Sequential edits to a nanobody designed against a MerR family regulator

The target was a MerR family transcriptional regulator from Actinomycetes.

Target sequence: MTTPRYVLARRPGMQLDDFAKRCALHPDMVRRLVALGLVACQQDARGDLRFEPSALLTVGRIQRLRTGLGLNYAAIGLVLDLLDHIEELESDSRRRRASRWTSTS

Starting nanobody, numbered sequentially along the chain, as is the target: QGQLVESGGGLVQPGGSLRLSCADAGSRFYRYNLAWYRQAPGKERELVARIDPAFTTEYADFVKGRFTISRDNAKSTLYLQMNSLKPEDTAMYYCARRFPQLEPARPYWGQGTRVTVSA

In silico complex, binder last:
Amino acid sequence: MTTPRYVLARRPGMQLDDFAKRCALHPDMVRRLVALGLVACQQDARGDLRFEPSALLTVGRIQRLRTGLGLNYAAIGLVLDLLDHIEELESDSRRRRASRWTSTS
Amino acid sequence: QGQLVESGGGLVQPGGSLRLSCADAGSRFYRYNLAWYRQAPGKERELVARIDPAFTTEYADFVKGRFTISRDNAKSTLYLQMNSLKPEDTAMYYCARRFPQLEPARPYWGQGTRVTVSA
């Protein structure tokens, strides 16, 4: 039985076609946004992509960044990657300093 | 080492199964390209499987349908279900994380978990 279990699942998330329609985007573009790491989703038991309502807000923010800064989607993704990379480097720096003082790893 | 922690390795008989996990303490797990690599003694590290943010998967030829990679973005965890294990699967297994757009000099690696397949 592939139906959702009512007790545990309050909302299964939007299917790709419905999500794309609400975003006013072609489903292929939504797939690209997901592949670029811009929009989160989950995969259901049948292998279909499922989107939470908050992802609509995420797409809205991405579209505003695109329009406001003139960046294409890949460039927005690169900016997010660079920000995450900076955080990793800052976190690694803190750990290396702490490890040097404790002398174990 | 700091953000990726593998677990689930161990000693198993040929034909057995193991499920490896890789927990990512970092933020924005859903954004990354993820992979499992392995390294047997005296050999180069080799790709086992990879999965992207869109759930597209790719497997090395030697897997031959025996392993399944999966990700749970809500739990920030990458999995490798390993079935029909063979002695040649004995290796240290590493999870790896790569940015989707930024091309780093090298992937971010975990410490690894050991898998031993012997009679």

All structures and binding outcomes came from computational predictions of the interface, and none was measured.

Y32H+Y108N was predicted to weaken binding relative to the starting design, which remained the parent. Binder Y32, in CDR1, had only grazed target D84 and E88, and histidine made no lasting contact; CDR3 position 108 made none with either side chain. The cost may have been indirect, since hydrogen bonds to target G77 and Q42 and a salt bridge to E88 disappeared elsewhere.

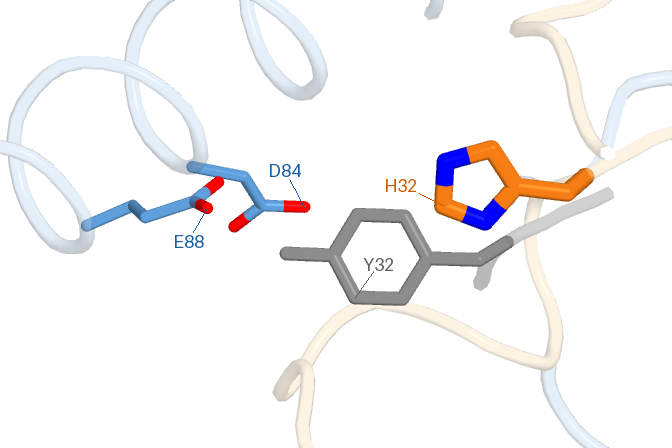
Y32H is shown with the old side chain in gray, the new one in orange and target D84 and E88 in blue. The close-ups each come from a single predicted structure, whose polar contacts are dashed; some don't hold up in repeat predictions, and the text doesn't count them.

R31K+P53I+F55N greatly weakened predicted binding. In the parent, R31 of CDR1 formed salt bridges with target D81 and D84, while in CDR2, P53 rested on target G37 and F55 lay against target C41, Q42, Q43 and L49. The mutant could not be placed reliably, so the loss could not be traced to a particular contact.

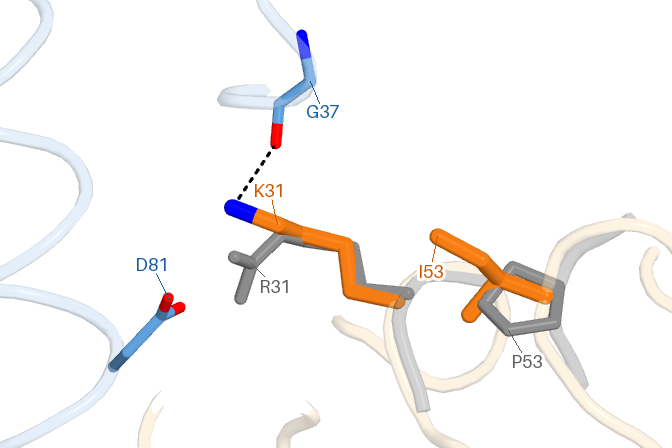
R31K+P53I is shown near target G37 and D81, with the parent superposed on the new pose.

R31A+L102Y left predicted binding essentially unchanged and was not kept. Alanine still touched target G37 but lacked the arginine's hydrogen bonds and salt bridges, and the CDR3 tyrosine gave up the leucine's contacts with target L78, D81, L82 and H85. Binder R28 gained a salt bridge to target D81, which may have compensated.

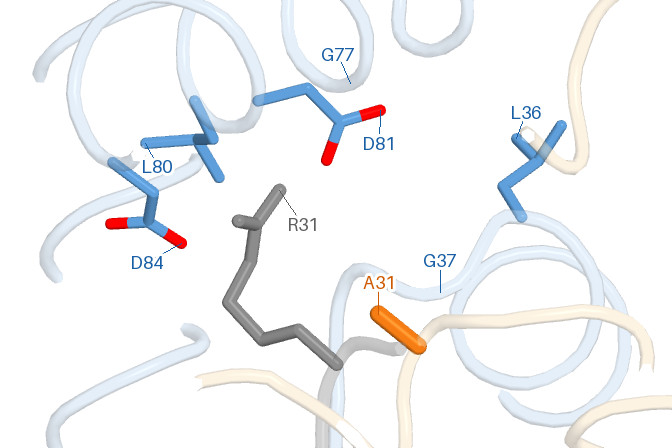
R31A is shown with target G37, G77, D81 and D84.

For Y32M+F55N+P100A, binding was predicted to weaken sharply, and no dependable pose emerged. Binder Y32 had been marginal to the interface, whereas P100 of CDR3 had touched target L36 and D81. Exchanging the broad F55 ring for a small polar amide was a plausible cause, although that edit was not isolated.

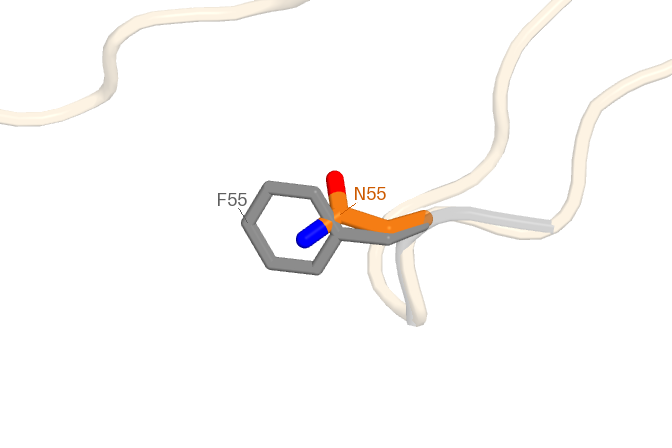
F55N is shown with the parent overlaid on the new pose and no target residue near enough to draw.

The F55S+F99E mutant was predicted to bind more weakly. Serine hydrogen-bonded to target Q43 but did not cover the surface beneath the former ring. In CDR3, F99 had lain against target D81, D84 and H85, and glutamate brought a negative charge close to D81. Lost packing and charge repulsion probably both contributed.

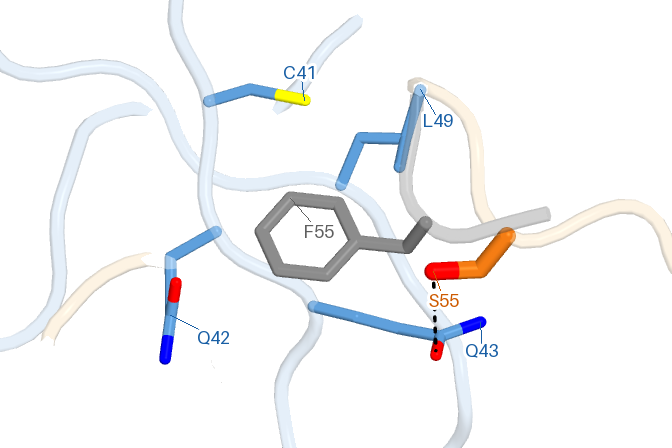
F55S is shown with target C41, Q42, Q43 and L49.

P53M+F99K also weakened binding in the prediction. Methionine reached target L36 as well as G37, and lysine formed a salt bridge with target D81. These gains were apparently outweighed: the F99 contacts with target D84 and H85 were gone, binder P100 left target L36 and D81, and binder R97 no longer paired with target E88.

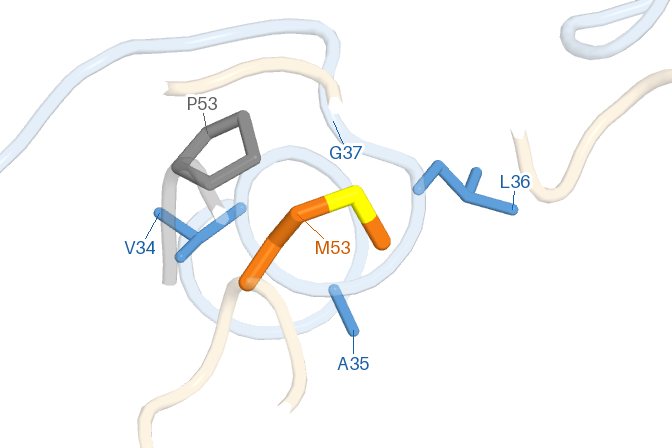
P53M is shown beside target V34, A35, L36 and G37.

R97N+L102R, both in CDR3, had little effect on predicted binding, and the parent was retained. Neither new side chain engaged the target steadily, so the salt bridge to target E88 and the leucine's packing were lost. Binder R28 paired with target D81, and binder Q101 settled against target L36 and A74, suggesting that the lost contacts were replaceable.

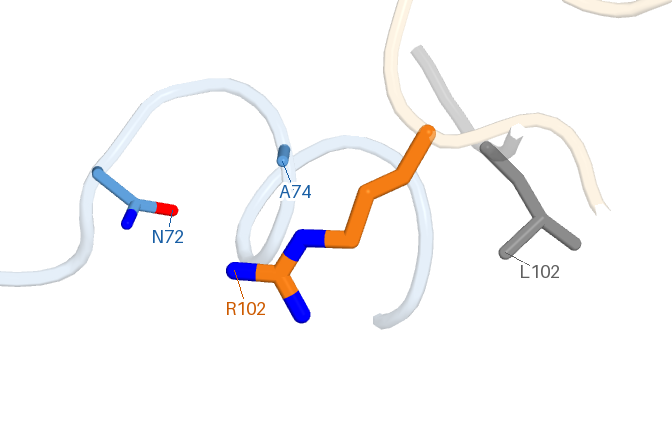
L102R is shown near target N72 and A74, with the parent superposed on the new pose.

With F55G+F99P+Q101A, predicted binding was much weaker. The edits removed aromatic rings from CDR2 and CDR3 and shortened binder Q101, which had hydrogen-bonded to the backbone of target L36 and touched G77, L78 and D81. The modelled complex was too uncertain to interpret, but so much lost side-chain surface was a likely cause.

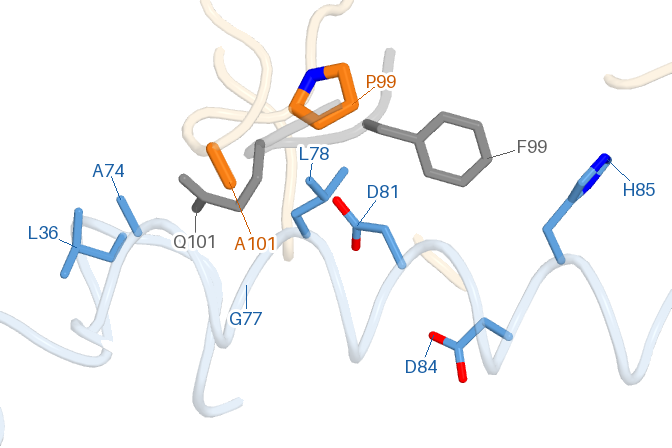
F99P+Q101A is shown with target L36, G77, L78, D81, D84 and H85.

A54D+F55Q was predicted to weaken binding severely. Binder A54 had sat against target A35, next to the patch covered by binder F55. No reliable pose was obtained, possibly because charged and polar groups are costly to bury where CDR2 had offered a nonpolar face.

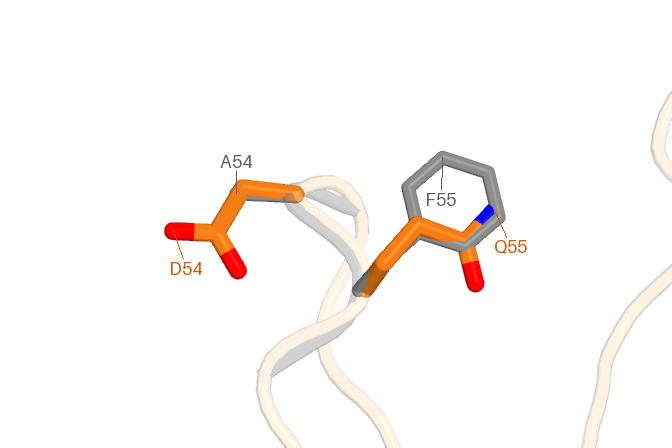
A54D+F55Q is shown with the parent overlaid on the new pose and no target residue within drawing range.

P53H+P100H+Y108K produced a large drop in predicted binding and left the binder's position uncertain. The prolines had met target G37 and L36 from CDR2 and CDR3, respectively, while binder Y108 had no stable contact. Larger, more polar histidines may have fitted poorly around this helix end.

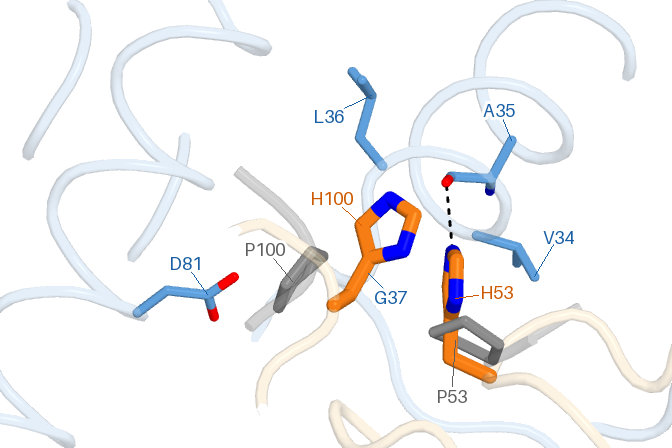
P53H+P100H is shown with target V34, A35, L36, G37 and D81.

F55Q+F99Q+Q101L was computed to weaken binding greatly. Flexible amides replaced the rings that had lain near target L49 and H85, and leucine could not supply the glutamine's side-chain hydrogen bond to target L36. Without a trustworthy pose, the leucine's fit could not be judged.

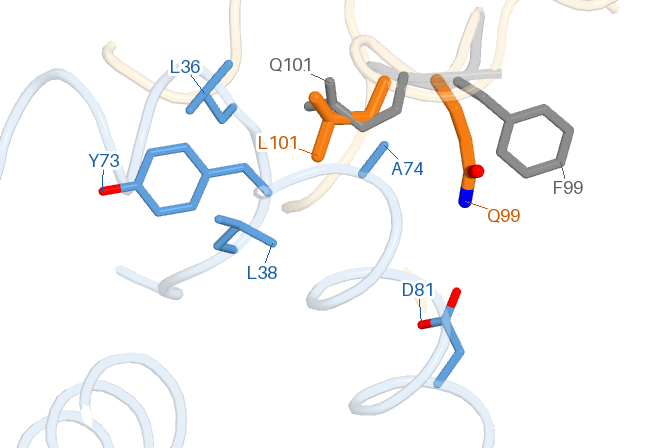
F99Q+Q101L is shown near target L36, Y73, A74 and D81, with the parent superposed on the new pose.

F55T+R97Y likewise gave far weaker predicted binding, with no well-defined complex. Tyrosine removed the charge that had paired with target E88, and threonine offered much less surface to the patch around target L49. Because loss of binder R97 had been tolerated in R97N+L102R, F55T was the likelier cause, although the tyrosine's bulk could also have mattered.

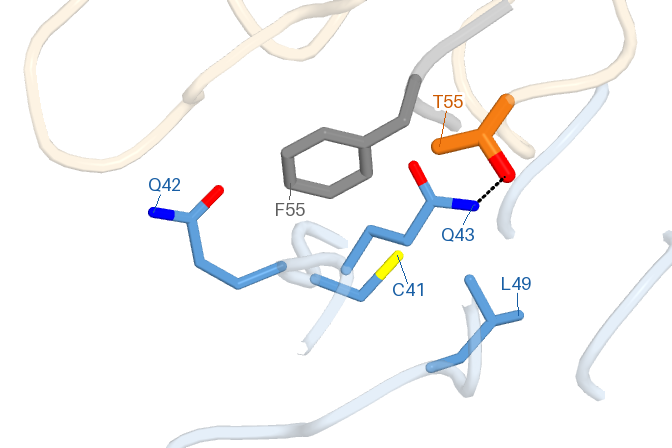
F55T is shown with target C41, Q42, Q43 and L49.

Y30F+Q101V was predicted to strengthen binding and became the parent. In CDR1, F30 kept the tyrosine's contact with target A40 but not V39. Valine stayed against target G77 and L78 while giving up the glutamine's hydrogen bonds, and binder R31 lost its salt bridge to target D81. These losses did not explain the gain; burying fewer polar groups against a largely nonpolar surface may have helped.

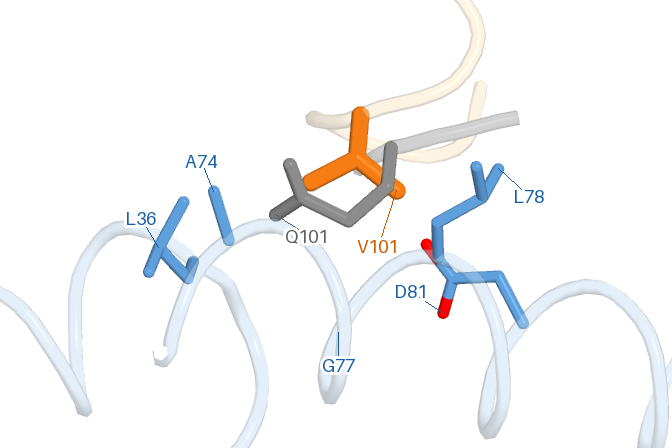
Q101V is shown with target L36, A74, G77, L78 and D81.

On this parent, R31F+P53D weakened predicted binding drastically. Binder R31 had hydrogen-bonded to the backbone of target G37 and paired with D84, and binder P53 had rested on target A35 and G37. The mutant had no credible pose. Since R31A had been tolerated earlier, the ring's bulk or a buried aspartate seemed a likelier cause than loss of the arginine alone.

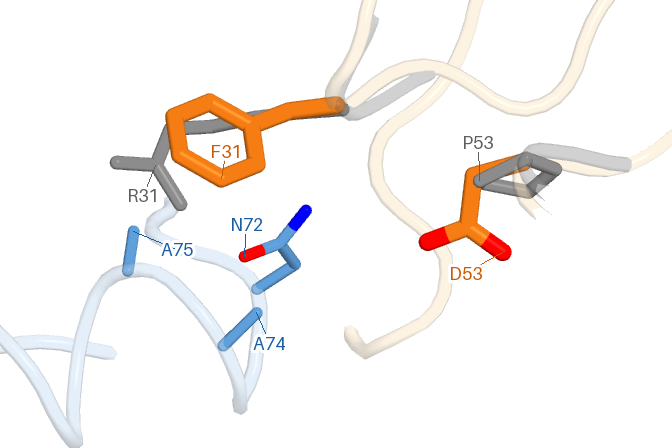
R31F+P53D is shown near target N72, A74 and A75, with the parent overlaid on the new pose.

F99L+P100A+R106P strengthened predicted binding, and all three CDR3 edits were carried forward. Leucine preserved the contact with target D81 and alanine that with target L36, while position 106 had no persistent contact before or after. Binder R28 and R31 gained packing against target D81 and L80, respectively. Relocating a proline may have let the loop sit more favorably, but no edit could be credited individually.

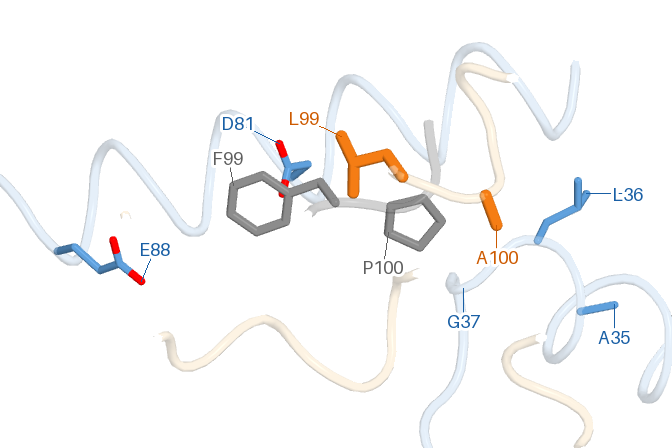
F99L+P100A is shown with target A35, L36, G37, D81 and E88.

P53G+F55Y was predicted to weaken binding by a wide margin. Glycine lost the proline's contacts with target A35 and G37 and only brushed V34 and C41. Tyrosine remained on target Q42, Q43 and L49 but no longer met C41. A more flexible CDR2, a poorly accommodated hydroxyl, or both could have been responsible.

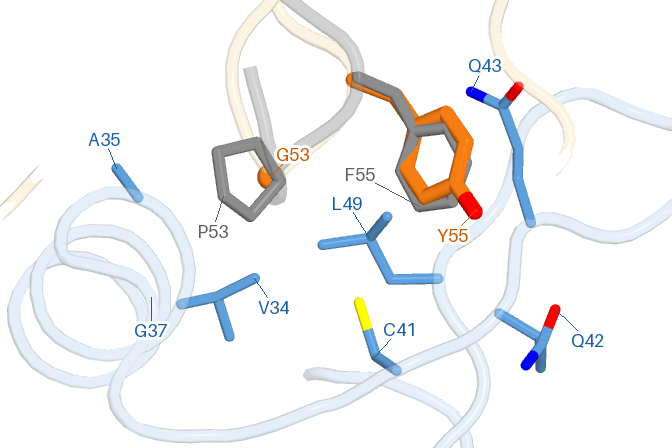
P53G+F55Y is shown with target V34, A35, G37, C41, Q42, Q43 and L49.

L99F+V101Q+P106R, which restored starting residues, weakened predicted binding. Phenylalanine extended from target D81 to D84 and H85, and glutamine regained its hydrogen bonds but lost the valine's packing against target L36 and A74. The binder shifted, gaining hydrogen bonds to target Q42 while its R28 left target D81 and paired with D84. The added polar contacts apparently did not make up for the parent's fit.

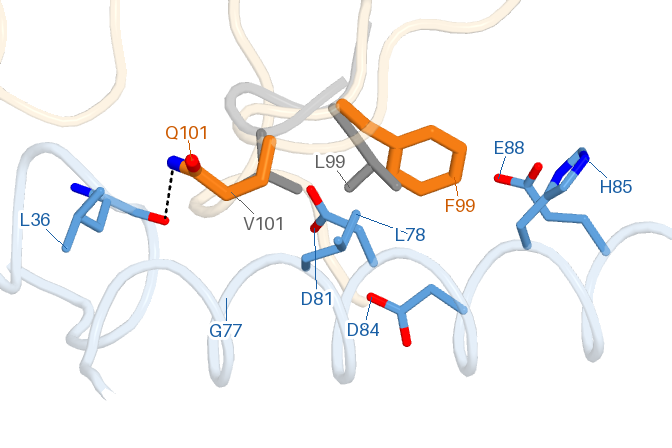
L99F+V101Q is shown with target L36, G77, L78, D81, D84 and H85, with the parent superposed on the new pose.

R28K+T56D was predicted to strengthen binding and was adopted as the parent. In CDR1, R28 had paired with target D81 and E88; lysine paired with target D84, and binder R31 switched from D84 to D81. In CDR2, where threonine had made no lasting contact, D56 formed a salt bridge with the target's own R31. Binder V101 also gained a backbone-to-backbone hydrogen bond with target L36. The new charge pair plausibly helped, though neither edit was tested alone.

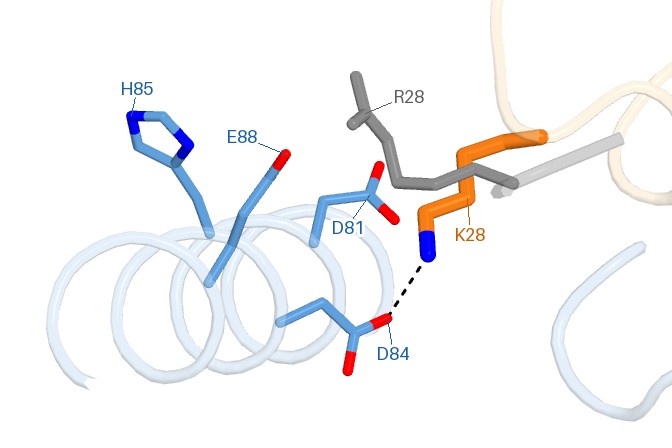
R28K is shown with target D81, D84, H85 and E88.

A100Y+V101Y weakened modelled binding and was not retained. Y100 kept the alanine's contact with target L36 and added A74. Y101 hydrogen-bonded to target D81 and lay along A74, G77 and L78, but lost the valine's backbone bond to target L36 and its packing against L36 and Y73. The paired rings may have been too bulky to keep CDR3 closely seated.

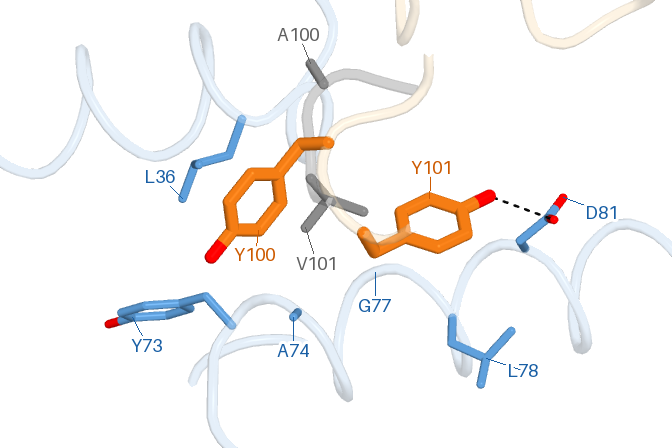
A100Y+V101Y is shown with target L36, Y73, A74, G77, L78 and D81, with the parent overlaid on the new pose.

The best design overall carried R28K+Y30F+T56D+F99L+P100A+Q101V+R106P. It was predicted to bind far more strongly than the starting nanobody, and its interface was modelled with confidence.

Final sequence: QGQLVESGGGLVQPGGSLRLSCADAGSKFFRYNLAWYRQAPGKERELVARIDPAFDTEYADFVKGRFTISRDNAKSTLYLQMNSLKPEDTAMYYCARRLAVLEPAPPYWGQGTRVTVSA

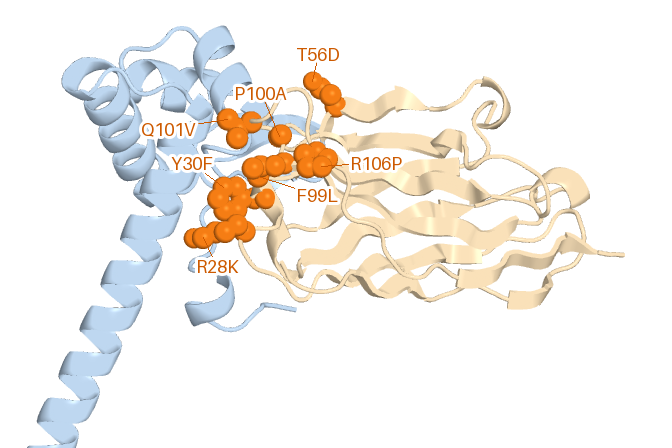
The final complex is shown with the target in pale blue, the binder in pale orange and side chains differing from the start as orange spheres.

Taken together, the predictions favored a nonpolar binder surface around target V34 to A40, flanked by complementary charges. In CDR2, they favored phenylalanine at 55 against target C41, Q42, Q43 and L49, with compact P53 and A54 against target V34, A35 and G37. Every mutant that altered 53 or 55 had weaker predicted binding, although always with other edits present. The preferred design also placed F30 over target G37, V39 and A40, and small nonpolar residues at 100 and 101 against target L36, with V101 reaching target Y73 and A74.

At the edges, the predictions favored basic binder residues at 28 and 31 facing target D81 and D84, and an acidic residue at 56 facing target R31. The starting contacts of binder R31, R97, F99 and L102 appeared replaceable. The changes to avoid, as inferred from combined edits, were small or more polar residues at 55, replacement of P53, acidic residues at 54 or 99, and bulky rings at 100 and 101.